# Fitting a minibinder to a mixed polar and hydrophobic surface

This site on a DUF4440 domain-containing protein from Pseudomonadota mixes acidic and basic side chains with aromatic rings, prolines and aliphatic groups. A binder has to cover the greasy parts while finding partners for the polar groups it takes out of water.

Target sequence: MFRIFVACLLTAVLSSAHASTAADTDALKAIIADVASGWERGDGAPFRKHFLDFDGARYIEGGGQNVGLNDLVQRHVEPEKDALEFLKLDFANVQIHFEGGFAWAIADTRIKGKVRKTGNEFDHSGYETFLFSKVGDTWKVVHTHSSSRPYKAVPAPK

Starting binder, 77 residues in three helices: MTKEEKKIKALEETLDEHAENPDVALRLIRFYRSDVEFELEYVDPDEKEKIAELKKALKKLDKLAEKYDKKWRKENA

Structure prediction before any mutation:
Amino acid sequence: MFRIFVACLLTAVLSSAHASTAADTDALKAIIADVASGWERGDGAPFRKHFLDFDGARYIEGGGQNVGLNDLVQRHVEPEKDALEFLKLDFANVQIHFEGGFAWAIADTRIKGKVRKTGNEFDHSGYETFLFSKVGDTWKVVHTHSSSRPYKAVPAPK
Amino acid sequence: MTKEEKKIKALEETLDEHAENPDVALRLIRFYRSDVEFELEYVDPDEKEKIAELKKALKKLDKLAEKYDKKWRKENA
């Protein structure tokens, strides 16, 4: 009896992990694209849809942070649109890793924008890490961390 | 005023007029600070006046960041 129970548990775990990888990769990439679009539009809906709302959630960029999903949306995502004429955020070379019901992704970033009042433009490249947890049948973002610096388009040496 | 001083003054006015929002302000300040640091990395070492201008801009941006970081901490305490 004990050997049968152990075998059943191992089979179920292996079958679940094997069956989820390809569809889950597509789902995580779709979430990442929707997040980029949310930032570009100043639209909180993609964040409220895809992010897990829990005590202790933190979203970090360049040493700054938002604490909690509502804070991220209402104090950063939505009001930033008023300060910028445009924002363009691209995620590229997305590398995704799975460990059971947890996943992480690392992406290259390119973020460009223009400050509405000053006309100052920025063009930065960098990296972003996304952490995901599977809740039921749905993947949720549980953490993000990014850093960037000015895009190095090659100044010629003097 | 130097070019960098004009840019910082315009940034201050933008932040004061539209964004009593420290999260947006801190991101904009950080990006501009990164641009100044990048320019310092690649400036010709013989351009002494330009180097001094850029270093002065970093000090002003650090003061702005401190102002909005205090505001962020009060509003998120």
């Amino acid at each position: 009896m004990f050997r049968i129970f152990v075998a059943c548990l191992l089979t179920a775990v292996l079958s679940s992990a094997h069956a989820s990888t390809a569809a889950d990769t597509d789902a995580l990439k779709a979430i990442i694209a929707d997040v980029a679009s949310g930032w570009e539009r100043g639209d909180g809906a993609p964040f409220r849809k895809h992010f897990l709302d829990f005590d202790g959630a933190r979203y970090i960029e360049g040493g700054g942070q938002n604490v909690g999903l509502n804070d991220l949306v209402q104090r950063h995502v939505e009001p930033e649109k008023d300060a910028l004429e445009f924002l363009k955020l691209d995620f590229a070379n997305v590398q995704i890793h799975f460990e059971g019901g947890f996943a992480w992704a690392i992406a290259d970033t390119r973020i460009k924008g223009k400050v509405r009042k000053t006309g100052n433009e920025f063009d930065h490249s960098g990296y972003e890490t996304f952490l995901f947890s599977k809740v039921g049948d749905t993947w949720k973002v549980v953490h993000t961390h990014s850093s960037s610096r000015p895009y190095k388009a090659v100044p010629a040496p003097k | 005023m130097t070019k960098e001083e004009k840019k910082i003054k315009a940034l201050e006015e933008t932040l004061d007029e539209h964004a009593e929002n420290p999260d947006v302000a801190l991101r904009l300040i950080r990006f501009y600070r990164s641009d100044v640091e990048f320019e310092l990395e690649y400036v010709d070492p013989d351009e002494k006046e330009k180097i001094a201008e850029l270093k002065k801009a970093l000090k002003k941006l650090d003061k702005l960041a401190e102002k909005y970081d205090k505001k962020w901490r009060k509003e998120n305490a």

All structures and binding outcomes here were computed, and none was measured at the bench. Each step made one or more swaps in the template, meaning the best binder up to that point.

## Step 1: Val24→Ser

Val24, in the binder's second helix, rested against target His76, Pro79 and Glu80. With serine there, the design ranked far lower and had no reliable bound arrangement. A small hydroxyl side chain probably could not replace valine's nonpolar packing. The starting design remained the template.

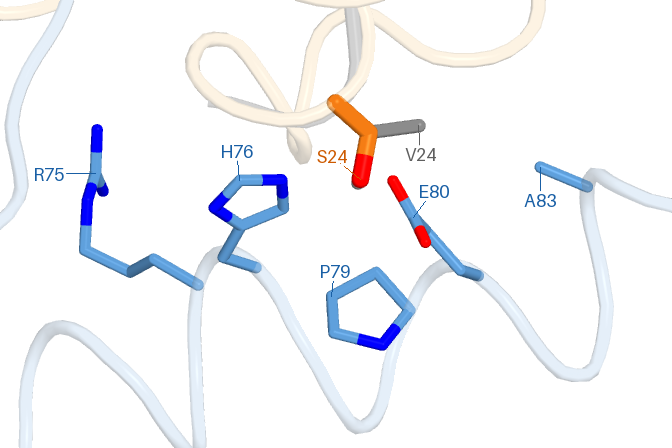
Val24→Ser near target His76, Pro79 and Glu80, with the old side chain gray, the new one orange and target residues blue. These views use one predicted model apiece and draw its polar contacts as dashes; the text follows the consensus of the predictions, so the two can differ.

## Step 2: Ala10→Leu + Glu17→Trp + Asp23→Ala + Ser34→Leu

In helix 1, Ala10 touched target Thr118 and Glu17 paired with target Lys117. In helix 2, Asp23 bonded to target Asn66 and Arg75, while Ser34 grazed target His124 and Pro150. The variant badly underperformed in silico. No dependable complex emerged, and either lost polar bonds or added bulk could have been responsible.

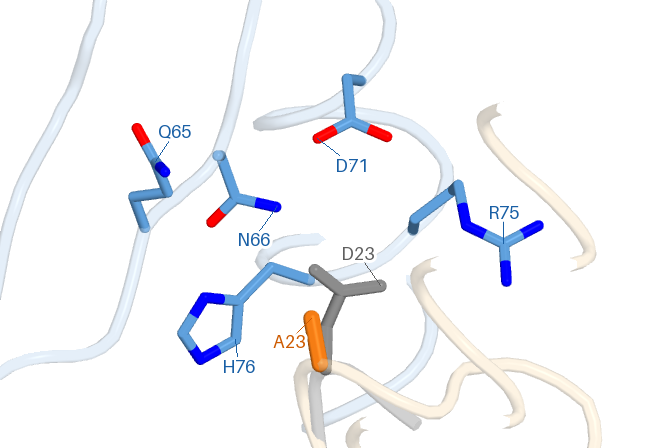
Asp23→Ala, overlaid on the template's pose, with target Asn66, Asp71, Arg75 and His76.

## Step 3: Glu75→Gln

Binder Glu75, in helix 3, formed a salt bridge with target Arg75. The glutamine version was a better predicted binder and became the template. It still lay against the arginine, now with hydrogen bonds that included a backbone interaction. A neutral amide may be cheaper to strip of water than a carboxylate, offsetting the lost charge pair.

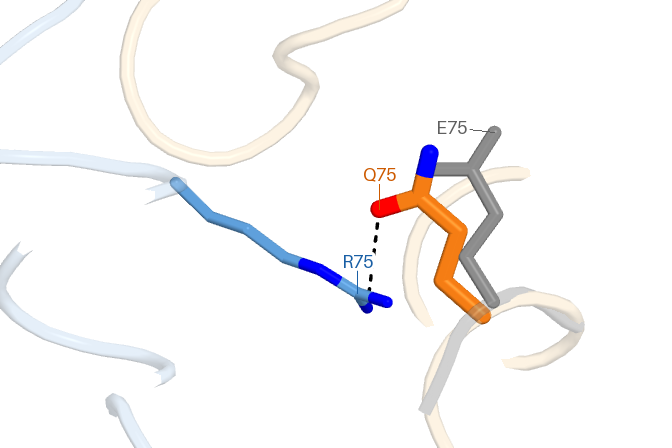
Binder Glu75→Gln beside target Arg75.

## Step 4: Leu11→His + Glu17→Gln + Arg30→Lys + Phe31→Arg

Leu11 brushed target Thr118, while Glu17 and Arg30 made salt bridges to target Lys117 and Glu61, respectively. Phe31, midway along helix 2, sat against target Ile111, Phe122 and His124. The modelled interaction got much weaker, and the binder could not be placed with confidence. Putting arginine on a largely hydrophobic patch was a plausible cause, though that swap was not isolated.

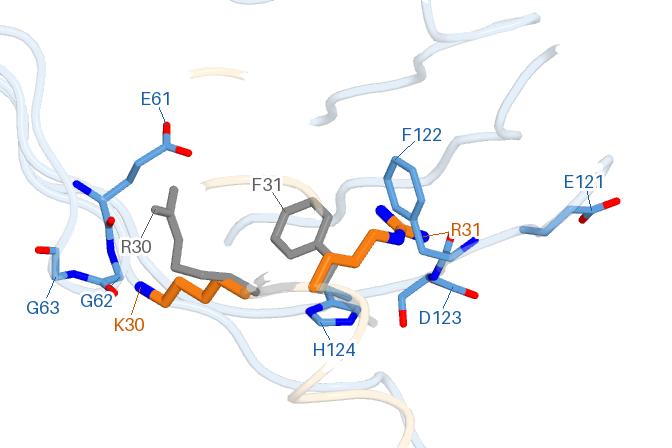
Phe31→Arg and Arg30→Lys, overlaid on the template's pose, with target Glu61, Phe122 and His124.

## Step 5: Phe31→Leu

Here the ring covering target Ile111, Phe122 and His124 was exchanged for a branched aliphatic group. This design ranked lower. Leucine kept Phe122 and His124 but lost Ile111, although binder Arg27 gained packing against target Glu61. The smaller side chain apparently could not span the patch.

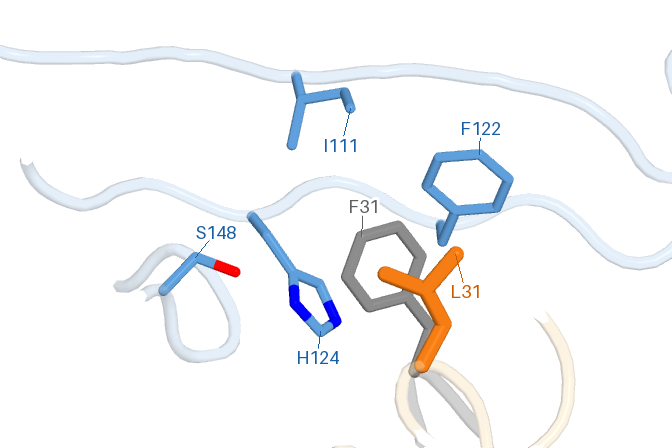
Phe31→Leu among target Ile111, Phe122 and His124.

## Step 6: Gln75→Asn

Binder Gln75 leaned on target Arg75 and hydrogen-bonded to it. Shortening it left the ranking essentially unchanged, so glutamine stayed. Asparagine touched the arginine without the hydrogen bonds, and binder Phe38 picked up target Ala153. This suggested that step 3 owed more to removing the charge than to those bonds.

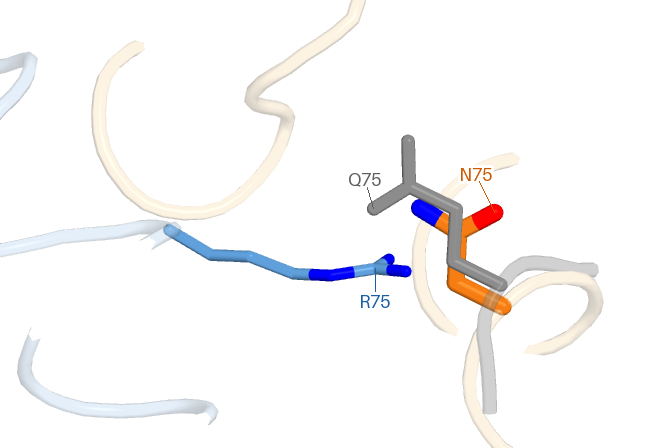
Binder Gln75→Asn next to target Arg75.

## Step 7: Asp23→Ser + Val24→Ala + Asp35→Ser + Gln75→Glu

Asp23, Asp35 and Gln75 hydrogen-bonded to target Asn66, His124 and Arg75, respectively, and Val24 met the target helix around Pro79. The result was a far poorer predicted binder, with no trustworthy docked position. Trimming three helix 2 side chains and reversing step 3 may each have contributed.

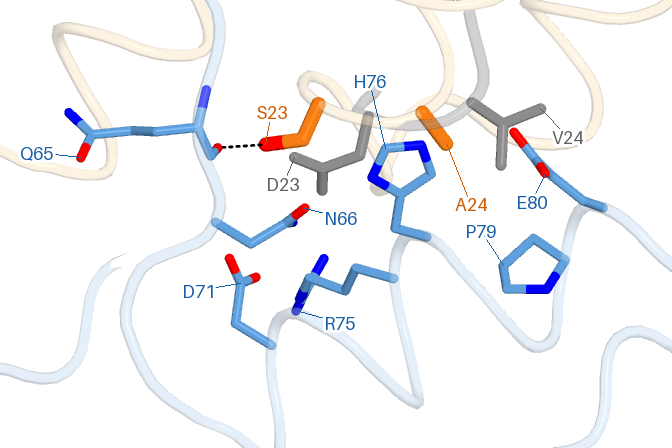
Asp23→Ser and Val24→Ala facing target Asn66, His76, Pro79 and Glu80.

## Step 8: Arg27→Glu + Phe31→Leu + Trp72→Phe + Gln75→His

Arg27, in helix 2, lay on target Trp39 and bridged target Glu61 and Glu80, while Phe31 covered its hydrophobic patch. In helix 3, Trp72 contacted target Val67 and bonded to the backbone of target Gln65, and Gln75 held target Arg75. Together these swaps were expected to hurt severely, and the bound geometry was left uncertain. An acid between two acids was the obvious suspect, but Leu31 had already ranked lower alone, and phenylalanine lacks tryptophan's hydrogen-bond donor.

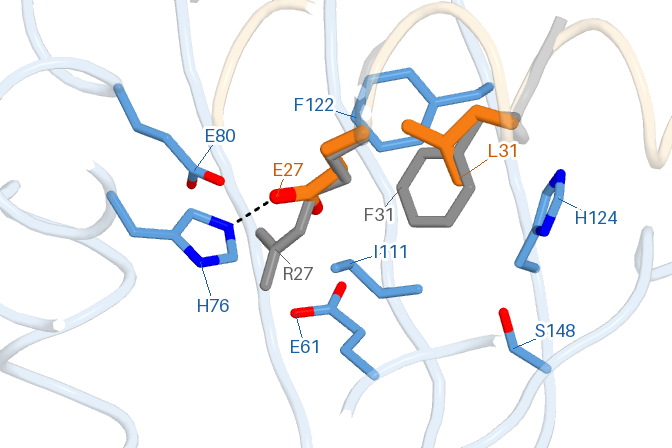
Arg27→Glu and Phe31→Leu with target Glu61, Glu80, Ile111 and Phe122.

## Step 9: Val24→Ala + Phe31→Tyr + Asp35→Ala + Phe38→Ile

These residues ran along helix 2, with Val24 by target Pro79, Phe31 and Asp35 at target His124, and Phe38 against target Pro150 and Lys152. The combination ranked far below the template. With no credible complex to inspect, I could only suspect thinner packing, a lost hydrogen bond or a poorly accommodated tyrosine hydroxyl.

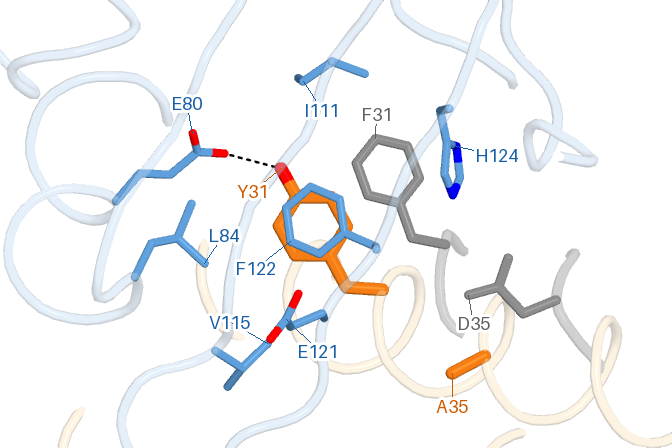
Phe31→Tyr and Asp35→Ala near target Ile111, Phe122 and His124.

## Step 10: Asp23→Tyr

Asp23 hydrogen-bonded to target Asn66, touched target Arg75 and His76, and sat close to the like charge of target Asp71. Tyrosine made the modelled interaction far weaker, leaving no well-defined binding mode. It removed the unfavorable charge, but its ring was probably too large for this polar corner.

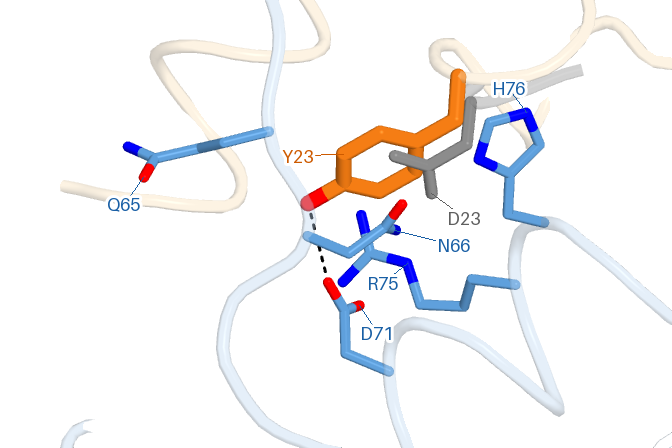
Asp23→Tyr with target Asn66, Asp71, Arg75 and His76.

## Step 11: Ser34→Ala

In the template, Ser34 on helix 2 lay against target Pro150. Alanine outperformed it in silico and was carried forward. The proline remained its partner, so the contacts alone did not explain the gain. A methyl group may simply suit that nonpolar ring better than a hydroxyl does, and alanine also favors a helix.

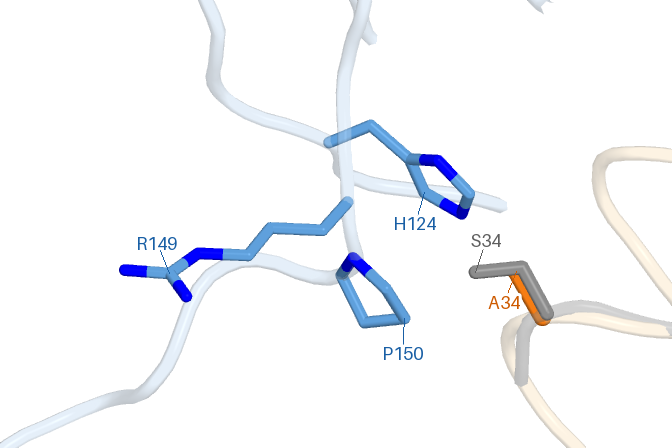
Ser34→Ala beside target His124, Arg149 and Pro150.

## Step 12: Phe31→Met

Phe31 still contacted target Ile111, Phe122 and His124. Methionine gave a poorer predicted binder. It reached the same residues, while binder Arg30 lost target Gly62 and binder Arg27 gained packing on target Glu61. Reach was evidently not enough, and with leucine also ranking lower, the patch seemed to prefer a flat, rigid ring.

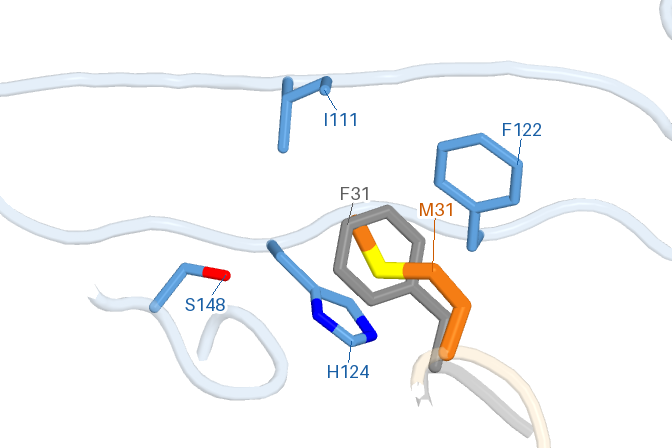
Phe31→Met against target Ile111, Phe122 and His124.

## Step 13: Ala10→Gln + Leu11→Val + Phe31→Asn + Tyr42→Glu

Ala10 and, more faintly, Leu11 touched target Thr118. Phe31 occupied its usual patch, and Tyr42, late in helix 2, hydrogen-bonded to target Lys152. In silico, this set underperformed by a wide margin and yielded no convincing placement. Losing the Phe31 ring fitted the earlier pattern, though the other swaps could not be cleared.

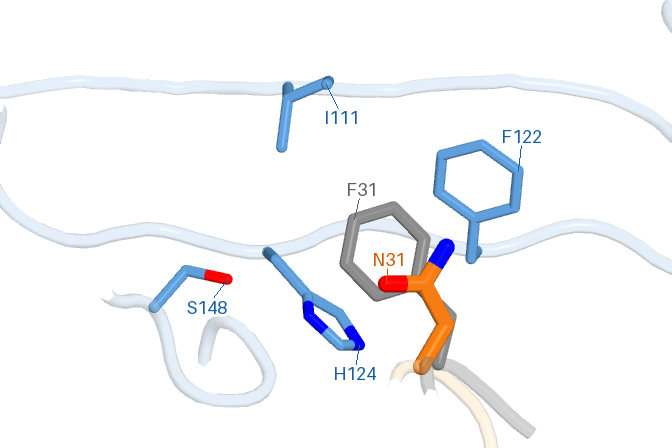
Phe31→Asn with target Ile111, Phe122 and His124.

## Step 14: Asp23→Asn

Asp23, bonded to target Asn66 and close to target Asp71, was exchanged for its amide. The design ranked far higher and became the template. Asn23 kept target Asn66 and His76 and added a hydrogen bond to the backbone of target Gln65. Binder Glu20 gained a backbone hydrogen bond with target Arg75, and binder Arg27 shifted its packing from target Glu80 to His76. Unlike tyrosine, asparagine probably relieved the repulsion while preserving the fit, and it supplied a well-placed donor.

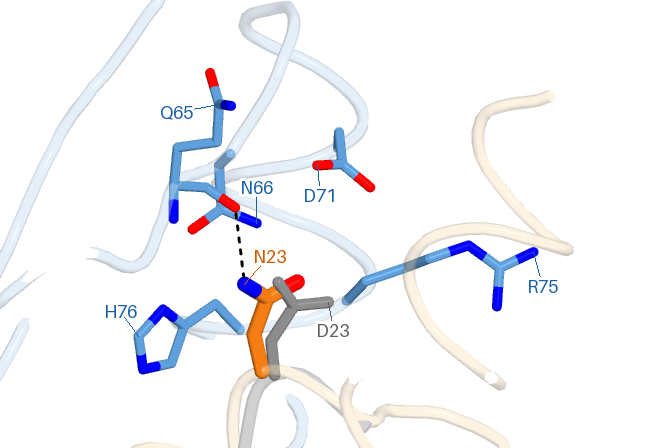
Asp23→Asn among target Gln65, Asn66, Asp71 and His76.

## Step 15: Glu13→Tyr

Glu13, in helix 1, made only glancing contact with target Lys117. The swap was expected to hurt and was not kept. Tyrosine engaged the lysine no more closely, and the packing of binder Arg27 moved back from target His76 to Glu80. The contacts offered no clear explanation, though a longer-range attraction to the lysine may have been lost.

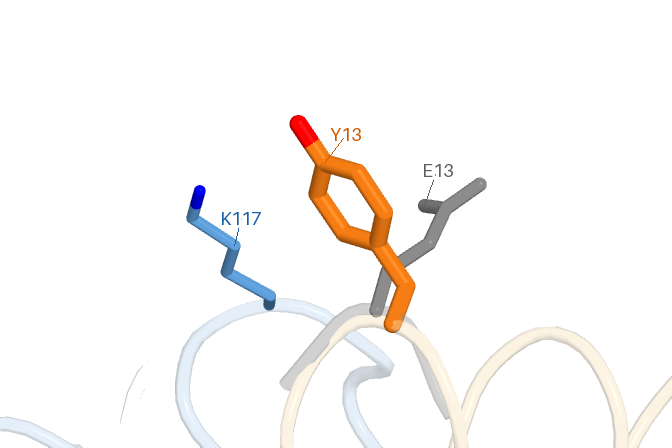
Glu13→Tyr near target Lys117.

## Step 16: Thr14→Leu + Asn21→Tyr + Lys50→Arg + Asn76→His

Thr14, in helix 1, skimmed target Ala83, Val115, Lys117 and Thr118, and Asn21, in the following loop, rested on target Arg75 and Pro79. In helix 3, Lys50 had no consistent target partner and Asn76 just reached target Val67 and Asp71. The modelled interaction got stronger, and all four swaps were kept.

Leu14 settled on target Ala83, Tyr21 retained asparagine's partners, and Arg50 still made no lasting contact. Binder His76 lay against target Val67 and Asp71, hydrogen-bonding to the latter. Binder Leu11 and Leu28 gained packing on target Thr118 and Val115, respectively, while the Glu20 backbone bond disappeared. Fuller packing around the rim probably helped, but no single swap could be credited.

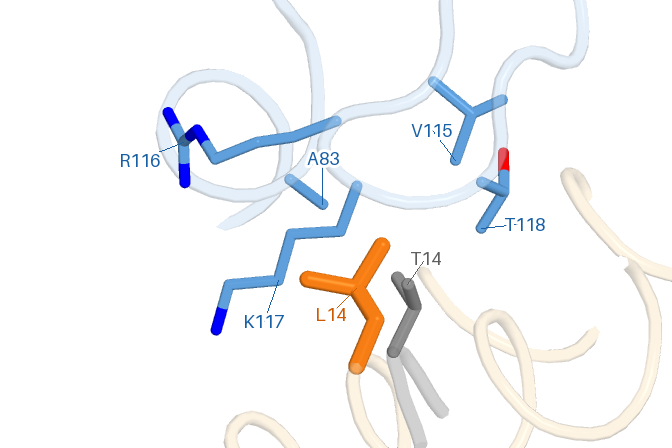
Thr14→Leu with target Ala83, Val115, Lys117 and Thr118.

## What this target wants

The best design came from step 16 and ranked far above the start. It carried Thr14→Leu + Asn21→Tyr + Asp23→Asn + Ser34→Ala + Lys50→Arg + Glu75→Gln + Asn76→His.

Final sequence: MTKEEKKIKALEELLDEHAEYPNVALRLIRFYRADVEFELEYVDPDEKERIAELKKALKKLDKLAEKYDKKWRKQHA

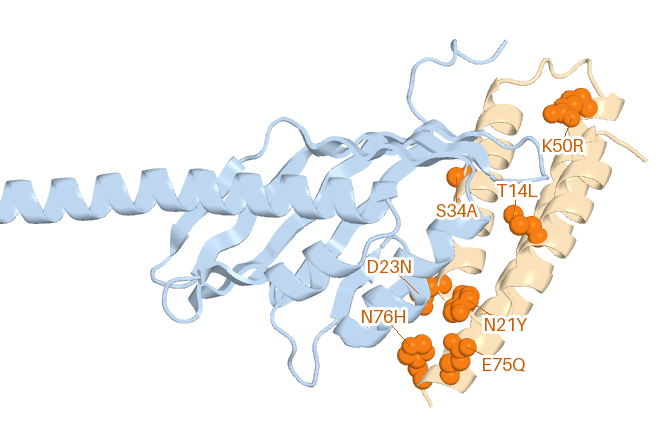
The whole final complex, with the target pale blue, the binder pale orange and side chains that differ from the start as orange spheres.

The predictions favored an interface carried by binder helix 2. Single swaps supported asparagine at 23 for target Gln65 and Asn66, nonpolar valine at 24 against target His76 and Pro79, phenylalanine at 31 across target Ile111, Phe122 and His124, and alanine at 34 on target Pro150. Binder Arg27 and Arg30 met the target's acids, Asp35 bonded to target His124, and Phe38 covered target Pro150, though none of these was tested alone.

On the flanks, the predictions favored a neutral amide at binder position 75, and Trp72 remained against target Gln65 and Val67. The larger side chains at 14, 21 and 76 were supported only as a group, together with Arg50.

The changes to avoid, by the same predictions, were an acid or a bulky ring at 23, serine at 24, flexible or branched substitutes for the ring at 31, and tyrosine at 13. Every combination that altered several helix 2 contacts at once also ranked far lower, and the predicted gains on that helix came from small changes in chemistry that nearly preserved shape.